Side-chain replacements in a minibinder for a putative acetyltransferase

The target, a putative acetyltransferase from Bacteroidales or one domain of it: MIRHFQQQDEAAVIQIWLEASAIAHSFIPRSYWESKIPDMRNKYLPQSQTLIHEDEHTNEVTGFISLINNYIAALFVPPDRQGQGIGQTLMAHVKQQHPELELNVYAENTQALAFYKRQGFTVTREQTDEQTGRQEFTMKYQRGA

The starting binder, 85 residues long: QPTLAEAVAELEREMTPEEFEEFERLLYRNFRGEAENVRLRPSREPASVEKNPQKLGPGVFRVILTIRFAGFELTLVATIDFPRL

Computed backbone of the complex, before any changes:
């Protein structure tokens, strides 16, 4: 079930984001993601529109997607819940609301890159992320393209 | 221009305790942390919260937040550099 973010979801969302980011980004130290927790709490979430995927039986938060306008700022699923189609369900939901979507993904995050390509995103720009020194792609999705 | 802390302190002096409690809820639901270009002025407009994001580059946004409440308008700017996926 997909619903809007509520303030009581904050701790669960930050935990999912941290654990999933640290695993997906083995090429970046976990300490980088830990250092971003204050920004996640104070900047990213308050300025984003966040949708929650929730287990209907347990009311557990099982994933989230955050946007600013048509930019996907975050899409994460707890590591032990990955491979169950939750990411695809969240993506399908926002595709219904947004004829165009954009994101930035590290080139070395090959699983995420493959996922976004399957979702119809194409690479439109390549650059270095100044914060980490790692190569990143800008990817875009357009409905009916 | 005041800091955000100075603007909030002025509102605490100008509002009833009940109004200030609700203002703080509106503010902190929509913004926490350091702010730029803080402006506080009287306003006759109805209560509202407006966010106006402007993309500055890959994953980088400047967001103008305007809160109108209890006869005042607070405007502030935050720059957001989202982590990559």
């Amino acid at each position: 079930m997909i619903r809007h973010f509520q303030q009581q979801d904050e701790a669960a969302v930050i935990q999912i984001w941290l654990e999933a980011s640290a695993i997906a980004h083995s090429f970046i130290p976990r300490s980088y993601w830990e250092s971003k927790i204050p920004d996640m709490r104070n900047k990213y979430l308050p300025q984003s529109q966040t949708l929650i995927h929730e287990d209907e039986h347990t009311n557990e938060v099982t994933g989230f997607i955050s946007l600013i306008n048509n930019y996907i700022a975050a899409l994460f699923v707890p590591p032990d819940r990955q491979g169950q189609g939750i990411g695809q369900t969240l993506m399908a939901h926002v595709k219904q609301q947004h004829p165009e979507l954009e994101l930035n993904v590290y080139a070395e995050n090959t699983q995420a890159l493959a996922f976004y390509k399957r979702q119809g995103f194409t690479v439109t720009r390549e650059q270095t992320d100044e914060q980490t020194g790692r190569q990143e792609f800008t990817m875009k999705y357009q409905r009916g393209a | 221009q005041p800091t955000l802390a100075e603007a909030v302190a002025e509102l605490e002096r100008e509002m009833t305790p009940e109004e200030f409690e609700e203002f703080e809820r509106l503010l902190y639901r929509n913004f926490r942390g350091e702010a730029e270009n803080v402006r506080l002025r009287p306003s006759r407009e109805p209560a509202s919260v407006e966010k106006n994001p402007q993309k500055l580059g890959p994953g980088v946004f400047r967001v103008i937040l305007t809160i109108r409440f209890a006869g005042f308008e607070l405007t502030l700017v935050a720059t957001i550099d989202f982590p990559r996926l």

The site ran from the target's helical Glu10, Trp33 and Tyr44, past the Gln47 loop, to strands bearing Ile68, Tyr71, Asn104 and Glu136. All structures and binding changes here were computed, not observed. Replaced residues are always the binder's, and the residues they touch are the target's.

The first variant put tyrosine in place of Asp81, isoleucine in place of Arg84 and glutamine in place of Leu85, all in the binder's tail. Asp81 had hydrogen-bonded to Gln131, Arg84 had formed salt bridges with Asp129 and Glu136, and Leu85 had nestled against Val105 and Tyr116. According to the prediction, the variant held the target less well. Gln85 found new hydrogen bonds, but the Gln131 bond and the salt bridges vanished, perhaps outweighing that gain.

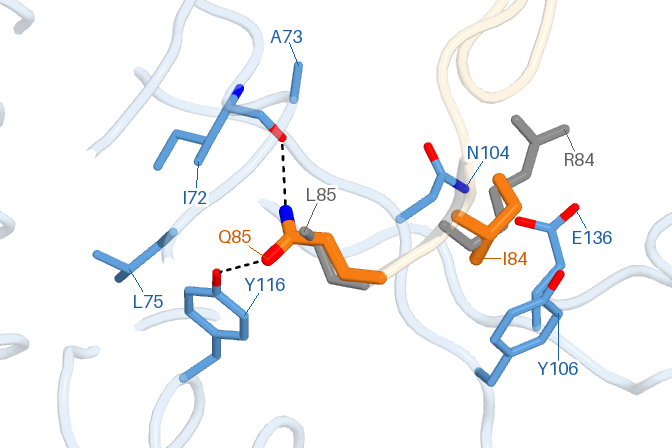
Gln85 and Ile84 near the target's Tyr116 and Glu136, with old side chains gray, new ones orange and target residues blue. Only one of the repeated predictions is pictured each time, with dashes for its possible hydrogen bonds; some don't hold up in repeat predictions, and the text doesn't count them.

Glutamine in place of Leu85 was tried again, with glutamine in place of Arg29, which grazed Pro46, and proline in place of Ala35, which had no steady contact. Predicted binding went up, and this became the current lead. Gln85 kept leucine's backbone pairing with Asn104 and Tyr106 while adding hydrogen bonds to Tyr116 and the backbones of Ile72 and Leu75. Satisfying polar groups in this otherwise greasy pocket plausibly helped, though the other replacements may have contributed without gaining contacts.

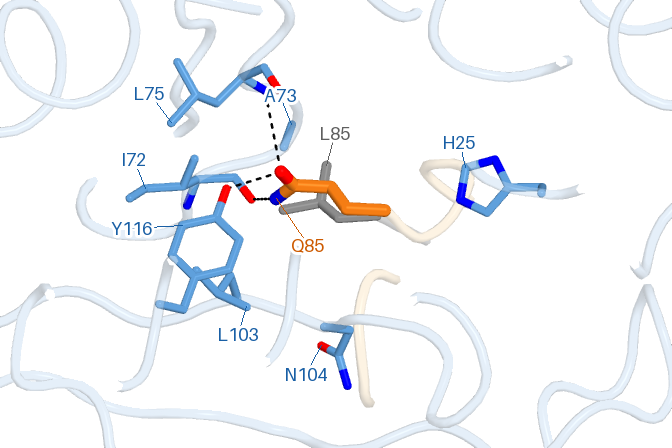
Glutamine in place of Leu85, among the target's Ile72, Leu75 and Tyr116.

Next came glycine in place of Phe82, which lay against Tyr44, Ile68 and Ala73, and isoleucine in place of the salt-bridging Arg84. Relative to the current lead, the modelled association weakened sharply. No reliable pose emerged. Losing a large ring and a charge together probably left the tail poorly anchored.

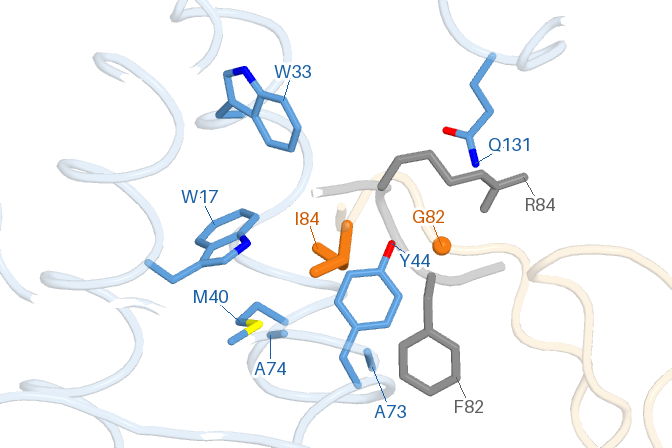
Gly82 and Ile84 laid onto the earlier design's pose, with the target's Trp33, Tyr44 and Ala73.

Arginine went in place of Ala78, a strand residue with no steady contact. Computed binding was essentially unchanged, and the lead stayed. Arg78 reached Lys43 and the Asn42 backbone, but the binder's Asp81 lost its backbone bond to Tyr44, possibly cancelling the benefit.

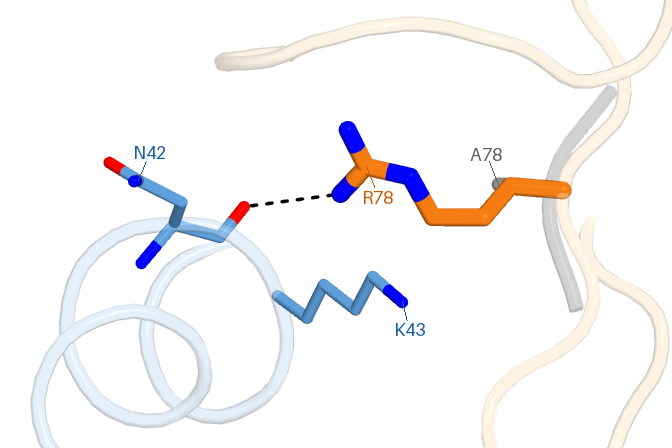
Arginine in place of Ala78, beside the target's Asn42 and Lys43.

Glutamate in place of Phe31, which brushed Pro46 and Gln47, was paired with asparagine in place of the pocket-filling Gln85. The prediction made this binder much worse at holding the target. Glu31 made no steady contact, and Asn85 bonded elsewhere but lost Ile72 and Tyr116. The shorter amide probably could not span the pocket, though either replacement could have been costly.

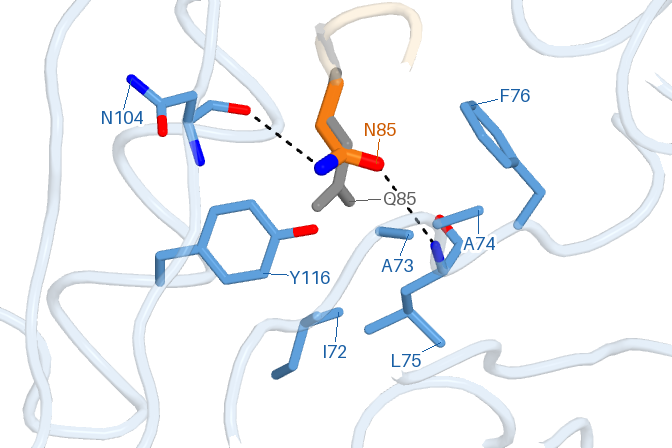
Asparagine in place of Gln85, near the target's Ile72, Leu75 and Tyr116.

Arginine was put in place of Glu14, on the first helix and clear of the target. Predicted binding stayed put, as did the lead. Arg14 was also out of contact, which likely explains why reversing the charge mattered so little.

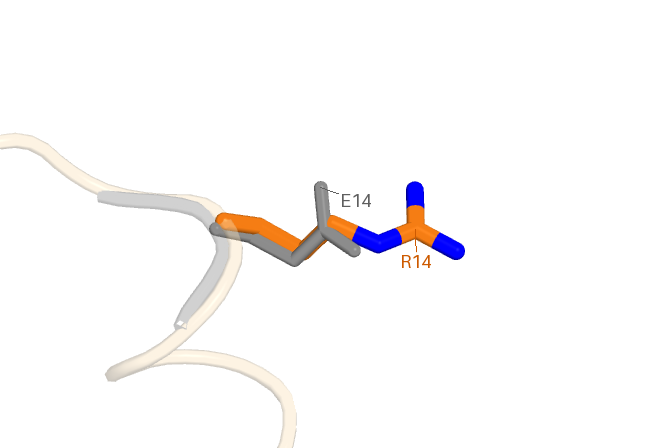
Arginine in place of Glu14, with no target residue close enough to draw.

Another variant had asparagine in place of Lys51 and methionine in place of both Asp81 and Pro83. Lys51 had bonded to the Pro46 backbone and Asp81 to Gln131, while Pro83 rested on Trp33 and Tyr44. The modelled association weakened greatly. Asn51 bonded to Gln47 and Met83 reached Trp17, Lys36 and Met40, but the Gln131 bond and the binder's salt bridge from Arg84 to Asp129 disappeared. Wider packing may not have repaid the loss of polar contacts and proline's rigidity.

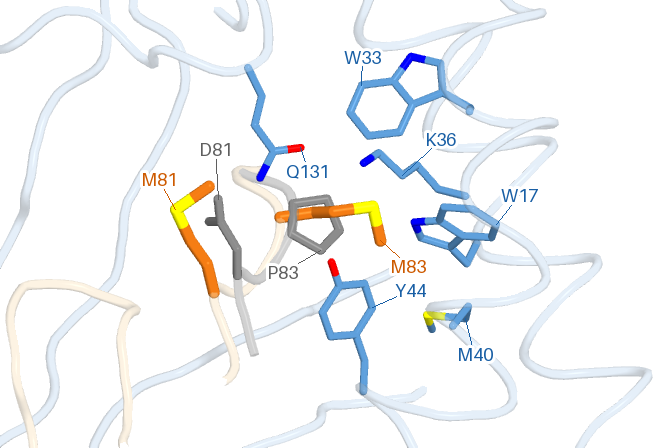
Methionines in place of Pro83 and Asp81, near the target's Trp33, Tyr44 and Gln131.

Threonine was tried in place of Leu65, a strand residue without steady target contact. Computed binding improved, making this the current lead. Thr65 hydrogen-bonded to Gln47, as did the binder's Lys51. Threonine suits strands, and its hydroxyl probably gave the target's amide a partner that leucine could not.

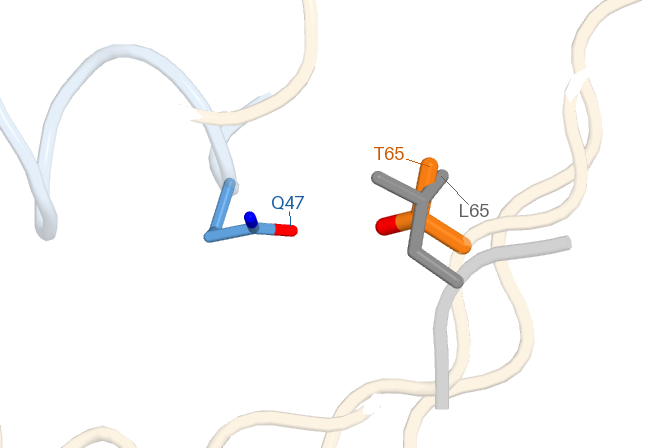
Threonine in place of Leu65, beside the target's Gln47.

Aspartate in place of Tyr28, asparagine in place of Phe31 and leucine in place of Phe61 came together. The old rings had touched Gln7, the Pro46–Gln47 loop, and Ile68 and Tyr71, respectively. According to the prediction, the binder's hold became much poorer. Leu61 kept its partners and Asn31 bonded to Gln47, but Asp28 lost Gln7, and the binder's Asn30 and Arg32 shed contacts. That suggests a disturbance around the end of the binder's second helix.

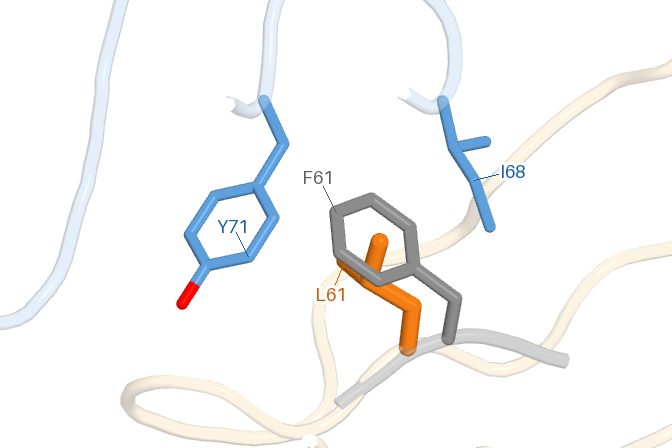
Leucine in place of Phe61, against the target's Ile68 and Tyr71.

Leucine in place of Phe61 was then combined with glutamate in place of Arg32 and leucine in place of Pro53. Arg32 had engaged Glu10, Asn42 and the Arg41 backbone, and Pro53 had lain against Ile68 and Asn69. Predicted binding fell steeply. The pose was too uncertain to read, but repulsion between the new glutamate and the target's Glu10 was a plausible cause.

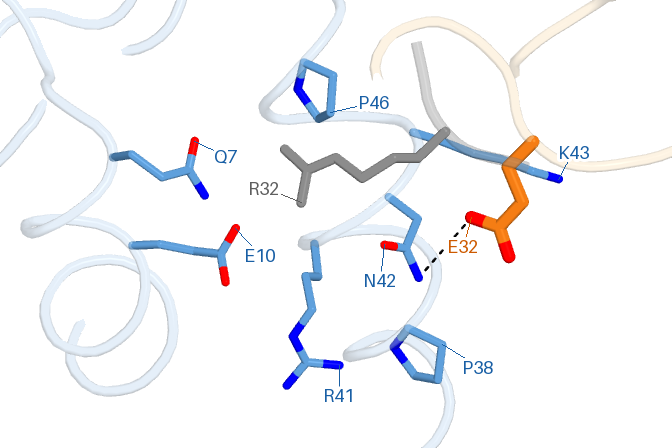
Glutamate in place of Arg32, near the target's Glu10, Arg41 and Asn42.

Histidine went in place of Asn30, whose backbone bonded to Gln47. The modelled association was about the same, so the lead was retained. His30 kept that bond, as might be expected of a contact made through the main chain.

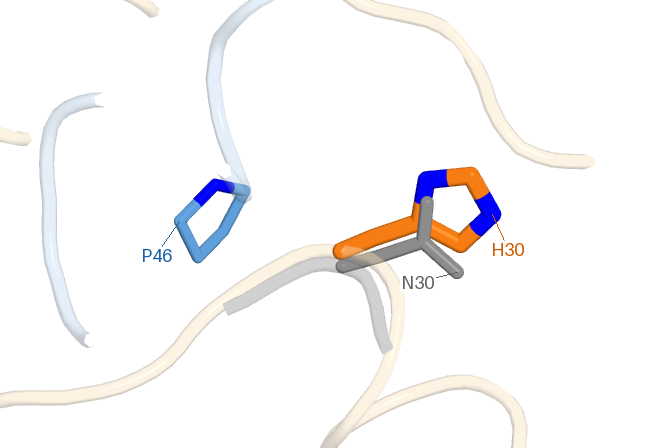
Histidine in place of Asn30, near the target's Pro46.

Lysine in place of Arg32, the partner of Glu10, accompanied tyrosine in place of Asp81, the partner of Gln131. Computed binding deteriorated. Lys32 kept only its packing against Asn42, and Tyr81 bonded through its backbone to Tyr44 but missed Gln131. Positive charge alone did not preserve arginine's contacts, perhaps because lysine is shorter and lacks its forked, hydrogen-bonding tip.

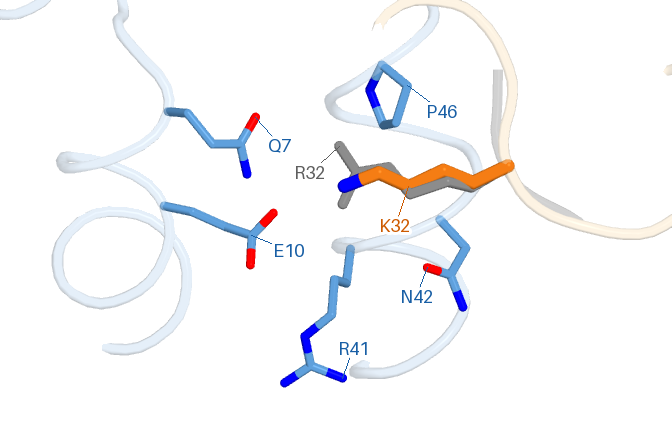
Lysine in place of Arg32, near the target's Glu10 and Arg41.

Leucine in place of Phe61, which lay on Ile68 and Tyr71, was next joined by arginine in place of the noncontacting Ala78. The prediction made this variant better at holding the target, and it became the current lead. Leu61 covered the same hydrophobic patch, while Arg78 met Asn42, Lys43 and now also Gln47. Since Arg78 alone had been neutral in an earlier lead, the gain may have come from leucine, from the pairing, or from having the binder's Thr65 also at Gln47.

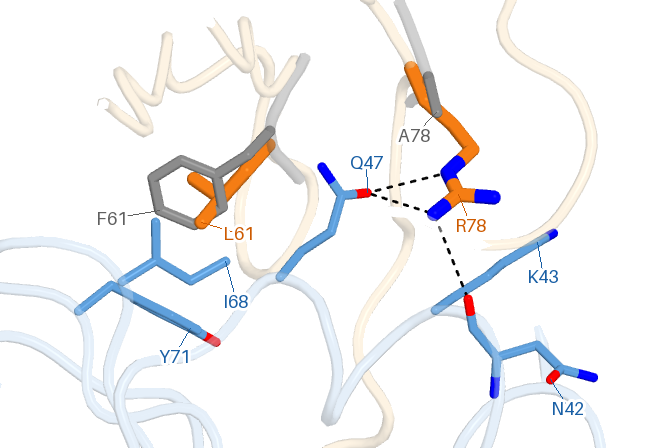
Leu61 beside the target's Ile68 and Tyr71, and Arg78 beside its Asn42, Lys43 and Gln47.

Proline was put in place of Phe31, which now leaned on Gln47. Predicted binding dropped a long way. Pro31 only skimmed the target, and the binder's Arg32 and Thr65 lost their bonds to Arg41 and Gln47. Removing the ring and constraining the backbone probably unsettled this loop.

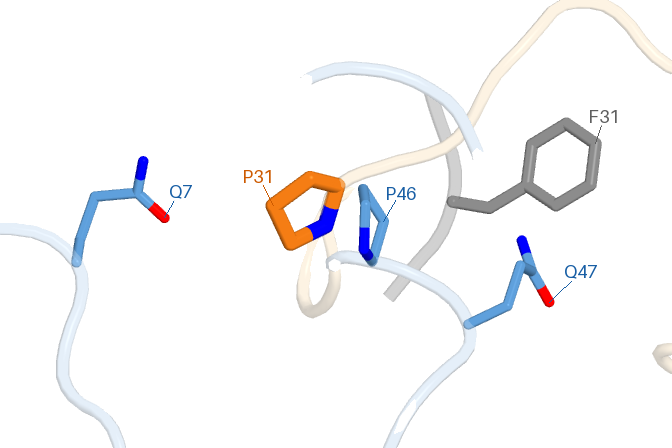
Proline in place of Phe31, near the target's Pro46 and Gln47.

Tryptophan was tried in place of Tyr28, by now only grazing Gln7. The modelled association barely altered, and the lead stood. Trp28 packed against Gln7, but this peripheral contact apparently added little.

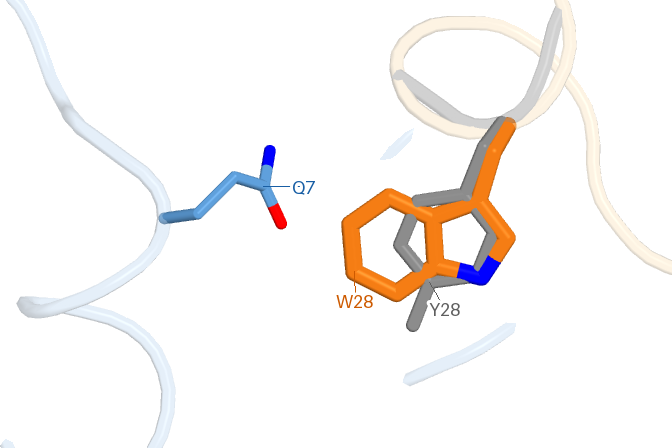
Tryptophan in place of Tyr28, beside the target's Gln7.

Glutamine in place of Arg84, the partner of Asp129 and Glu136, came with serine in place of Gln85, which bonded across its pocket. Computed binding deteriorated severely. No dependable pose was found, probably because the tail lost both its positive charge and its reach into the pocket.

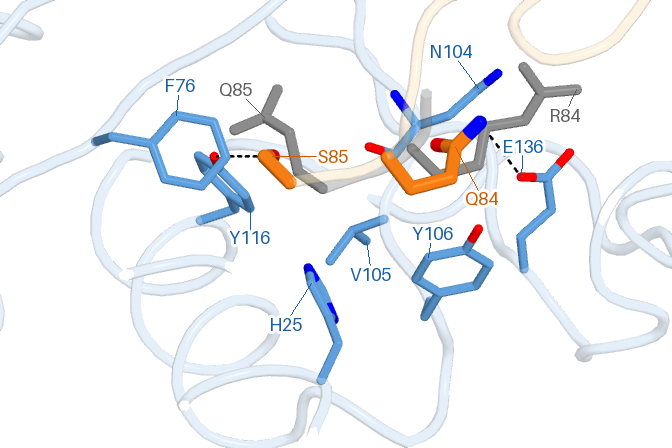
Ser85 and Gln84 near the target's Tyr106, Tyr116 and Glu136.

Histidine went in place of Lys55, which formed a salt bridge with Glu102, and phenylalanine in place of the hydrogen-bonding Gln85. According to the prediction, the hold on the target was far weaker. His55 packed against Tyr71 without the salt bridge, and Phe85 touched more of the pocket but gave up glutamine's side-chain bonds. Extra hydrophobic contact seemingly could not cover these polar losses.

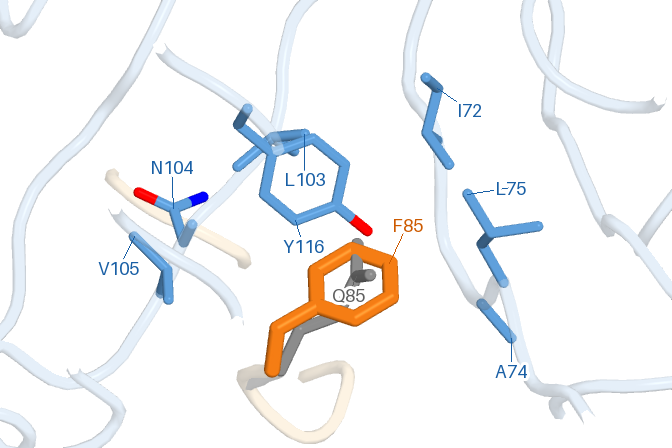
Phenylalanine in place of Gln85, among the target's Ile72, Leu75 and Tyr116.

A further variant had aspartate in place of Pro58, valine in place of Phe82 and phenylalanine in place of Pro83. Pro58 had rested on Arg125 and Gln127, Phe82 on Tyr44, Ile68, Tyr71 and Ala73, and Pro83 on Trp33 and Tyr44. Predicted binding went down sharply. Asp58 gained a salt bridge with Arg125, but Val82 lost Ile68 and Ala73, and Phe83 traded Trp33 for other neighbors. A poorer fit of the tail was one likely cause.

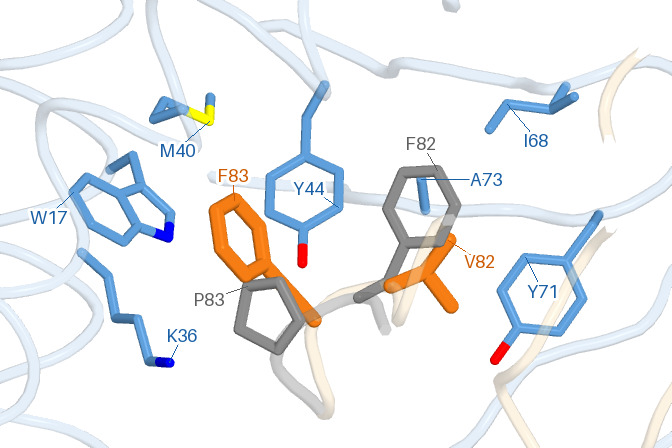
Phe83 and Val82 near the target's Trp17, Tyr44 and Tyr71.

Asparagine alone was put in place of Pro58, the loop residue against Arg125 and Gln127. Relative to the current lead, the modelled association weakened. Asn58 hydrogen-bonded to Gln127 but left Arg125, suggesting that proline's packing or stiffness was worth more than the new bond.

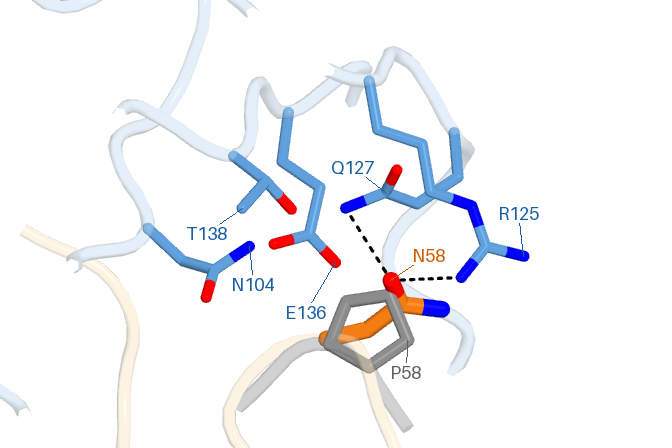
Asparagine in place of Pro58, near the target's Arg125 and Gln127.

The best design overall carried Gln29, Pro35, Leu61, Thr65, Arg78 and Gln85. It had a confidently modelled interface and was predicted to bind far better than the start.

Its sequence: QPTLAEAVAELEREMTPEEFEEFERLLYQNFRGEPENVRLRPSREPASVEKNPQKLGPGVLRVITTIRFAGFELTLVRTIDFPRQ

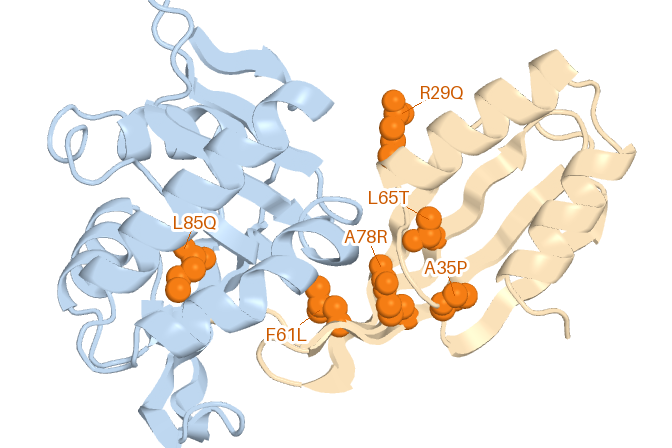
The final complex, with the target pale blue, the binder pale orange and side chains that differ from the start as orange spheres.

For this target, the predictions favor a closely fitted binder tail: Asp81 bonding to Gln131, a large ring at 82 against Tyr44 and Ile68, proline at 83 beside Trp33, arginine at 84 for Asp129 and Glu136, and glutamine at 85 to reach the pocket's polar groups. These preferences are inferred from combined replacements, as are those for the binder's Arg32 opposite Glu10, Lys55 opposite Glu102, and Leu61 together with Arg78.

Single replacements give firmer support to threonine at binder position 65 for the target's Gln47, to proline at 58, and to phenylalanine over proline at 31. The changes tried alone at 14, 28 and 30 made little predicted difference. The predictions argue against breaking established salt bridges, shrinking the side chains at 82 and 85, or trading well-placed hydrogen bonds for greasy bulk.